The target is the macro domain of polyprotein P1234 from Venezuelan equine encephalitis virus. Its site is built mostly from loops, several of them rich in glycine.

Target sequence: APSYHVVRGDIATATEGVIINAANSKGQPGGGVCGALYKKFPESFDLQPIEVGKARLVKGAAKHIIHAVGPNFNKVSEVEGDKQLAEAYESIAKIVNDNNYKSVAIPLLSTGIFSGNKDRLTQSLNHLLTALDTTDADVAIYCRDKKWEMTLKEAVARRE

Starting 64-residue minibinder: DEEESEFDREARRILRRAMRRARRRGNRRAYRNFKRIYDSGDFSFDPLTEEDVEFVLFLSDDDQ

Predicted structure:
Amino acid sequence: APSYHVVRGDIATATEGVIINAANSKGQPGGGVCGALYKKFPESFDLQPIEVGKARLVKGAAKHIIHAVGPNFNKVSEVEGDKQLAEAYESIAKIVNDNNYKSVAIPLLSTGIFSGNKDRLTQSLNHLLTALDTTDADVAIYCRDKKWEMTLKEAVARRE
Amino acid sequence: DEEESEFDREARRILRRAMRRARRRGNRRAYRNFKRIYDSGDFSFDPLTEEDVEFVLFLSDDDQ
């Protein structure tokens, strides 16, 4: 069975067996944490396109990274985006299970520049939990915002 | 409260430029999106590439 806990911190420093990178569909690193991961673990990036709603594992010598592409809600309808968000987390869960990862560090997909200017914390978390409930991993959900940390901890605690 | 990394500073520079461009275009939705990210200090959720920023900049305030 999975376990969940919230970490307020820099996911680039995570020591879990695999780190999830919130990628874009062109596989190009950006600023922020994606850039930090690329600088720190360049062998964990193949820089190839990834379909929206899909994920791809790259096993670098120093770190394994699953690059997952959540929907860009600026480009798609709410209905289409919700489906793609669920698919992205499902893709992550399948890779975790196929590779028997026992610990996972994961961000909330589609909650930043892809959010379409809406608060998607709960929406993204619910899809994350639904998908990763199919794993046996210890899941560390990363954020940096203190208010998000509190909300996420409350939501995770309600699952008991 | 922690010192910002060079990657955090780069993200803030990208977002400040994006906010100025959104304001000049009158794109309230894009401006608020960039400001929310900027104010959060959390740049881990979606990549901040120039292409993705520009896509948001060129959306109509009324289309989304």

The binder has three helices and lays a loop, residues 42 to 49, between the target's Gly30 to Val33 and Ser110 to Phe114 stretches. All structures and outcomes here are computed predictions, untested by experiment.

## Mutant 1

Arg29Leu + Asp42Met + Leu59Met is predicted to bind about as well as the starting design, which remains the baseline. Met42 trades the aspartate's hydrogen bond to the target's Arg144 backbone for packing against target Trp148, plausibly an even exchange. Position 29 still grazes target Asn117, and position 59 still rests on target Asn74.

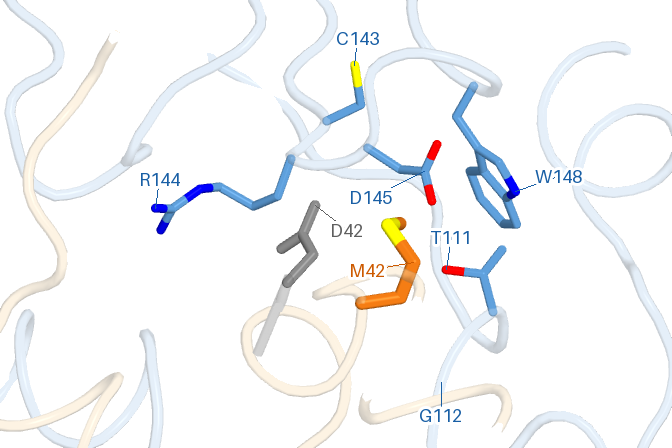
Asp42Met near target Arg144 and Trp148, with the old side chain gray, the new one orange and target residues blue. Dashes in these pictures mark polar contacts in a single prediction; the discussion ignores those that don't recur across predictions.

## Mutant 2

Asn33His + Asp46Pro + Phe55Asp seems not to matter for predicted binding, so the baseline stays. Binder Asp46 hydrogen-bonds to the target backbone from Ser110 to Phe114, while proline only packs there. His33 adds contact with target Ile113, and Asp55 forms a salt bridge with target Lys75, so these gains may mask a loss.

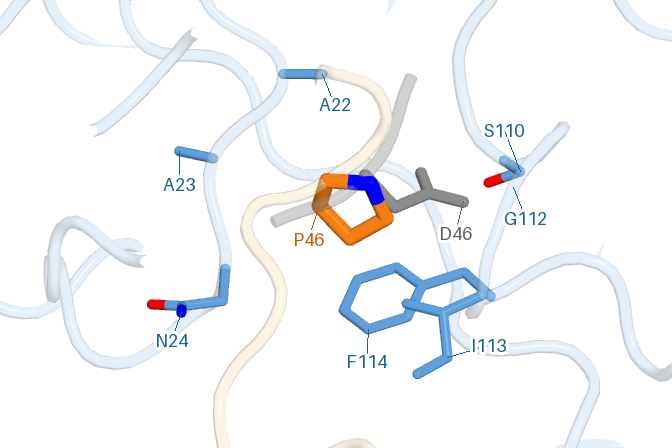
Asp46Pro beside target Ser110, Gly112, Ile113 and Phe114.

## Mutant 3

The Phe45Tyr + Leu48Ile complex is modelled as about as tight as the baseline, and neither mutation is kept. Tyr45 retains the ring's contacts with target Leu108, Thr111 and Trp148 and adds Cys143. Ile48 keeps the backbone hydrogen bond to target Gly31 but loses touch with Ile113.

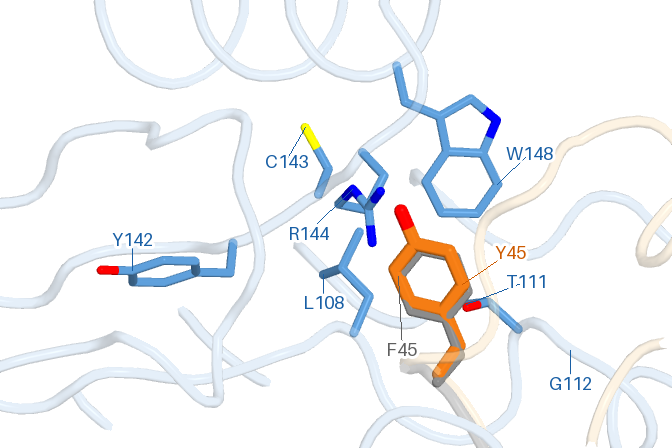
Phe45Tyr among target Leu108, Thr111, Cys143 and Trp148.

## Mutant 4

Applied to the baseline, Ser44Asp + Phe45Leu + Asp46Ala + Thr49Ser is predicted to disfavor binding and is dropped. The binder can no longer be placed reliably, so only the old contacts offer clues. Alanine cannot reproduce Asp46's side-chain hydrogen bonds, and leucine offers target Trp148 less surface than Phe45 does, but any of these loop mutations could contribute.

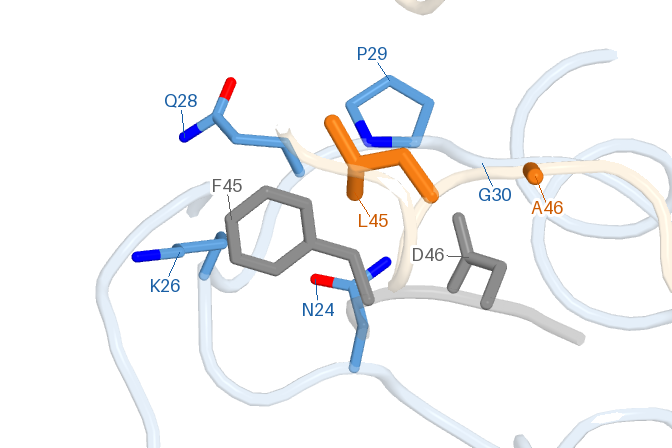
Phe45Leu + Asp46Ala, with the old binder overlaid on the new pose, near target Asn24, Lys26 and Pro29.

## Mutant 5

Phe45Tyr + Phe55Glu is a stronger predicted binder and becomes the baseline. Tyr45 again adds target Cys143. On the third helix, Glu55 replaces ring packing against target Asn74 and Lys75 with a salt bridge to that lysine. An acid suits this neighbor, though neither mutation is tested alone.

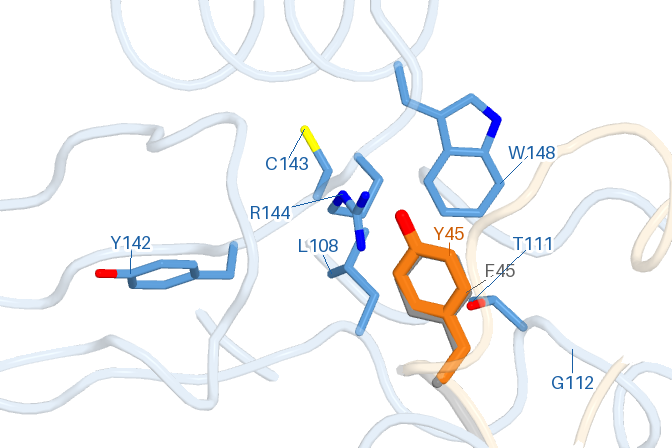
Phe45Tyr with target Leu108, Thr111, Cys143 and Trp148.

## Mutant 6

Arg32Asp + Arg36Thr + Asp46Ser + Pro47Phe seems to hurt predicted binding and is discarded. No dependable pose emerges. In the baseline, Arg36 hydrogen-bonds to target Gly112 and Ser115, and Pro47 nestles against target Ala23, Asn24 and Phe114. Shorter side chains at 36 and 46 may miss their partners, while phenylalanine may crowd the proline's niche.

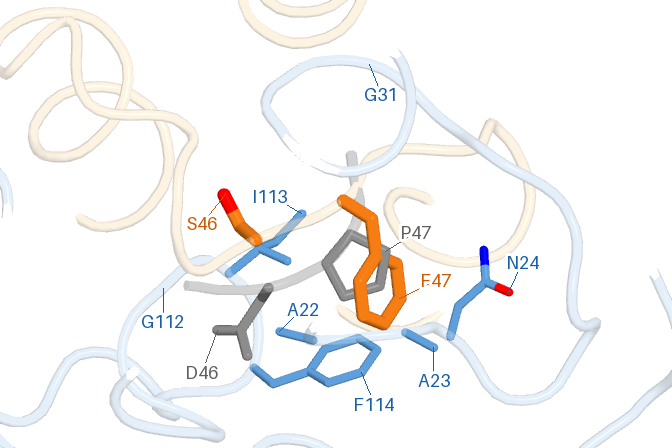
Asp46Ser + Pro47Phe near target Ala23, Asn24 and Phe114.

## Mutant 7

The Asn33Gln + Val56Gly complex is expected to be less tight than the baseline, which stands. Its geometry is uncertain, but both original residues meet target Ile113: Asn33 bonds to its backbone and Val56 leans against it. Disturbing both may loosen that edge of the interface.

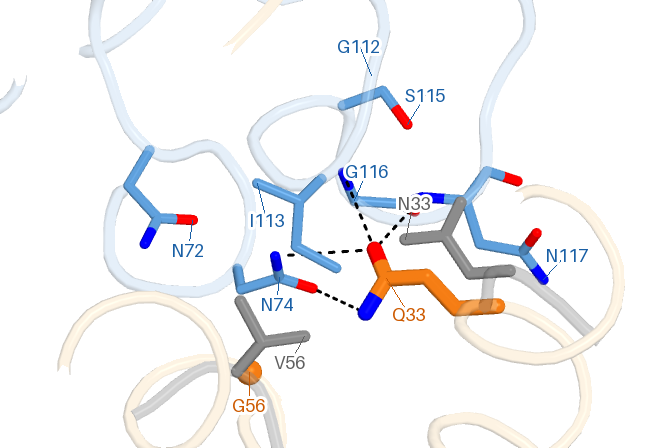
Asn33Gln + Val56Gly around target Ile113, Ser115 and Asn117.

## Mutant 8

Asp42Val + Leu48Ile + Val56Gly + Leu59Lys slightly favors predicted binding and becomes the baseline. The binder shifts on the target. Val42 gives up the bond to target Arg144, Ile48 packs against target Gly31 as well as Ile113, Gly56's backbone bonds to target Asn117, and Lys59 bonds to the target's Phe73 backbone. Glycine at 56 is thus tolerable in this company, a reminder that context matters.

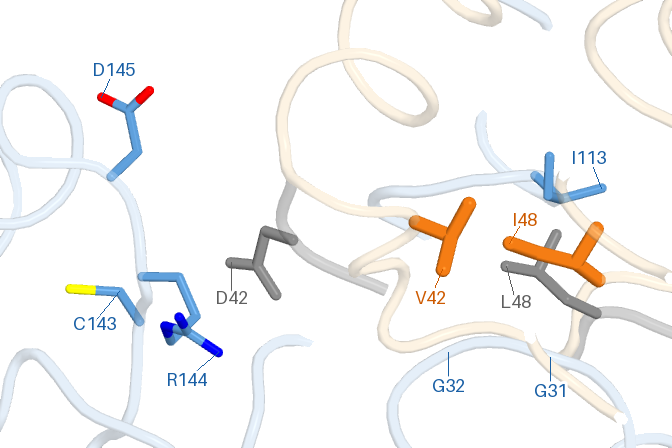
Leu48Ile + Asp42Val with target Gly31, Gly32, Ile113 and Arg144.

## Mutant 9

Phe7Glu + Ser60Ala is computed to be about as effective as the baseline and is not retained. On the first helix, Phe7 covers target Pro29, Gly30, Gly35 and Tyr38, whereas glutamate keeps only Gly30. Ala60 merely brushes target Asn117. The aromatic packing appears dispensable.

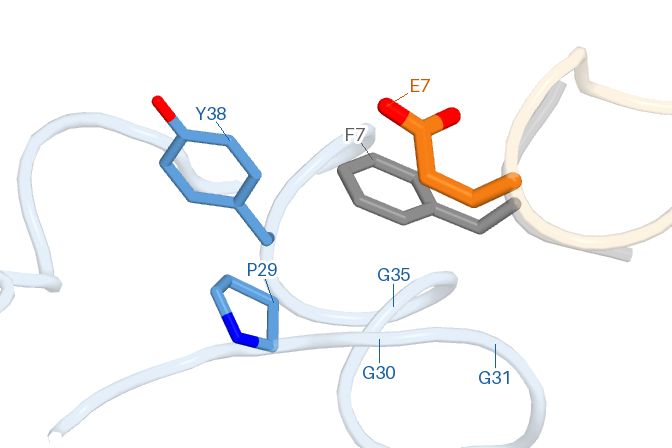
Phe7Glu beside target Pro29, Gly30, Gly35 and Tyr38.

## Mutant 10

Phe7Glu + Glu10Arg + Phe58Lys seems to help predicted binding, and all three are carried forward. The contacts don't explain it: Glu7 only skims the target, and positions 10 and 58 have no lasting target contact before or after. Glu7 and Arg10, about a turn apart, might stabilize their own helix.

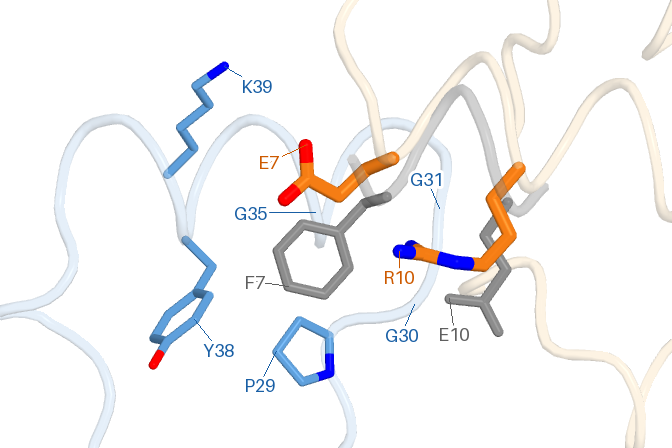
Phe7Glu + Glu10Arg near target Gly30, Gly31 and Lys39.

## Mutant 11

The Asn33Phe + Tyr45Asn complex is predicted to be tighter and becomes the baseline. On the second helix, Phe33 exchanges hydrogen bonds to target Gly112 and Ser115 for hydrophobic contact with Ile113. In the loop, Tyr45 lies against target Val33, Pro107 and Tyr142, whereas the smaller Asn45 hydrogen-bonds to target Thr111 and the Leu108 backbone. Either pairing could account for the gain.

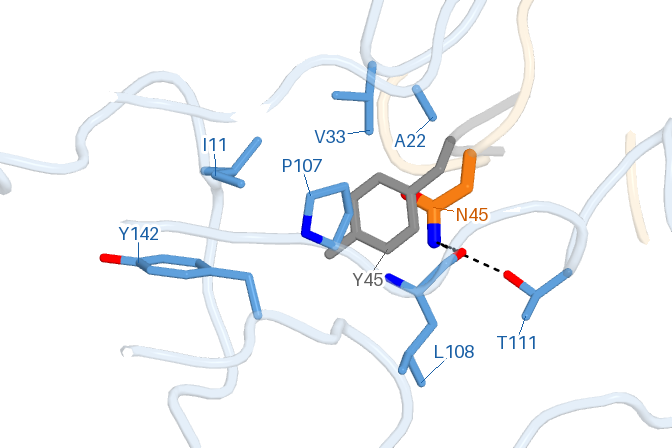
Tyr45Asn among target Val33, Pro107, Leu108, Thr111 and Tyr142.

## Mutant 12

Phe33His + Asp46Gly strongly disfavors modelled binding and is rejected. Glycine loses Asp46's hydrogen bonds along target Ser110 to Phe114, and the pose moves. Backbone amides in such loops commonly cradle a negative group, which glycine cannot supply. His33 also swaps packing against target Ile113 for polar contacts, so the blame may be shared.

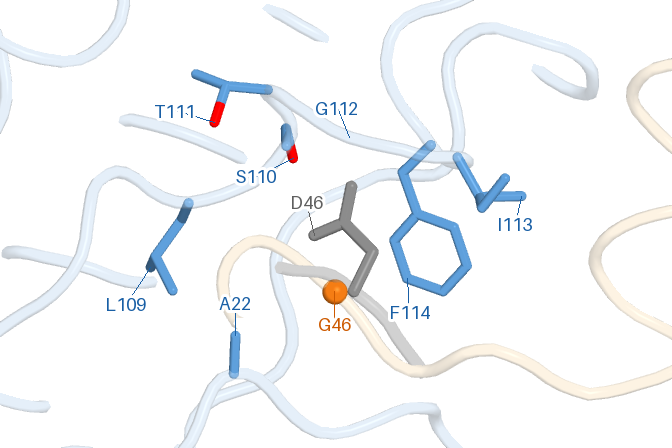
Asp46Gly beside target Ala22 and the Leu109 to Phe114 loop.

## Mutant 13

Arg29Tyr + Phe43Trp is probably a weaker binder by prediction, so the baseline holds. Trp43 keeps contact with target Asp10 and Arg144 and spreads onto Gly32, Val33 and Ala36. Tyr29, however, loses arginine's hydrogen bond to the target's Asn117 backbone, and the extra packing may not repay that.

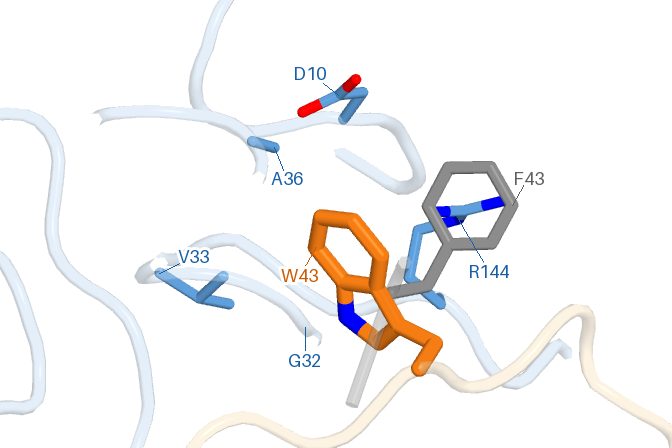
Phe43Trp with target Asp10, Gly32, Val33, Ala36 and Arg144.

## Mutant 14

Arg36Leu + Asn45Gln seems to hurt predicted binding badly and is dropped. The model finds no convincing placement. Leucine cannot make Arg36's hydrogen bond to target Asn117, and glutamine's extra methylene may carry its amide out of register with target Leu108 and Thr111.

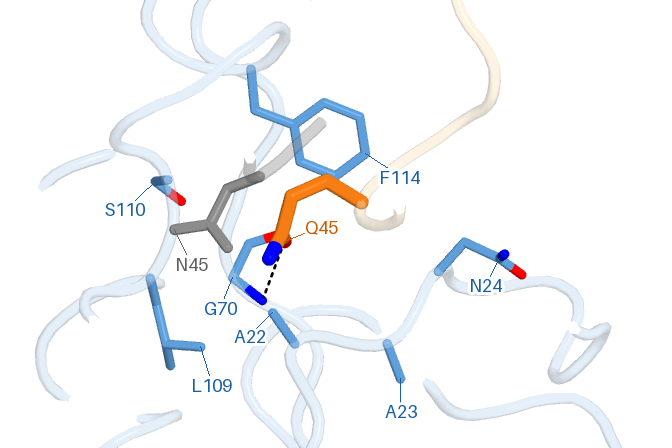
Asn45Gln, with the old binder overlaid on the new pose, near target Ala22, Asn24, Ser110 and Phe114.

## Mutant 15

The Ser5Glu + Ser44Trp complex is predicted to be far less tight than the baseline and is not kept. Ser44 shares a backbone hydrogen bond with target Val33, whereas Trp44 lies against target Thr111, Gly112 and Trp148, suggesting that its bulk rearranges the binder loop. Glu5 largely loses serine's contact with target Lys39.

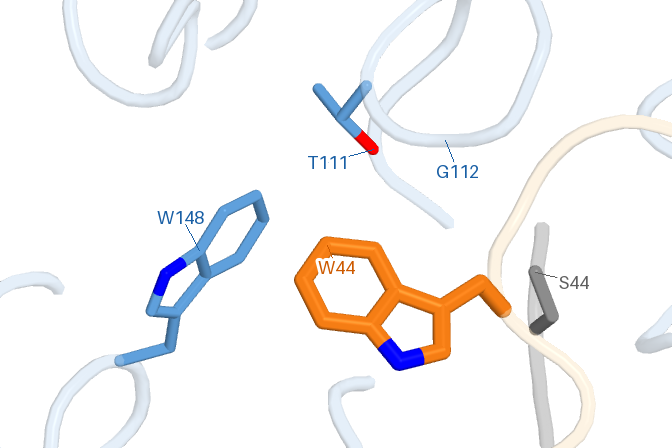
Ser44Trp against target Thr111, Gly112 and Trp148.

## What the predictions favor

The best design is mutant 11, which also inherits mutations from mutants 5, 8 and 10. It is predicted to bind far better than the start, with moderate confidence in its interface.

Final sequence: DEEESEEDRRARRILRRAMRRARRRGNRRAYRFFKRIYDSGVFSNDPITEEDVEEGLKKSDDDQ

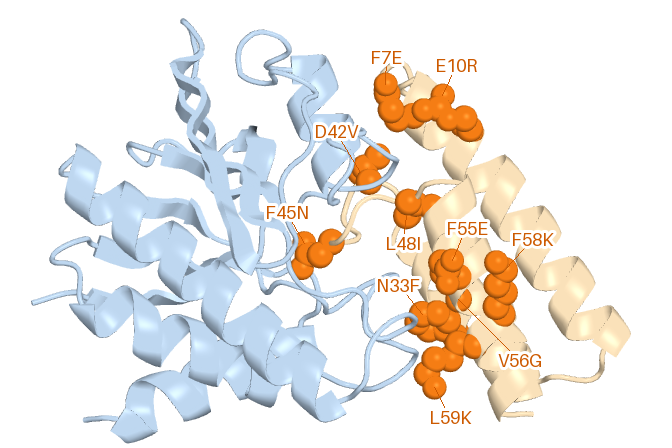
The whole final complex, with the target pale blue, the binder pale orange and side chains that differ from the start as orange spheres.

Since mutations always come in groups, individual preferences are inferences. The predictions favor a binder loop that hydrogen-bonds to exposed target backbone. Asp46 is its center, flanked by a short amide at 45 and a compact proline at 47. The main chain at 42, 44 and 48 pairs with target Val33 and Gly31.

Around this loop, the predictions favor hydrophobic binder side chains at 33, 34, 37 and 53 against target Ile113, arginines at 29 and 36 for target Asn117, and acids at 51 and 55 near target Lys26 and Lys75. Binder positions 7 and 58 need no aromatic ring.

They disfavor combinations with alanine, serine or glycine at binder position 46, although proline is tolerated in one mutant. They also argue against losing Arg36, lengthening Asn45 to glutamine, or putting bulky aromatics at 44 or 47.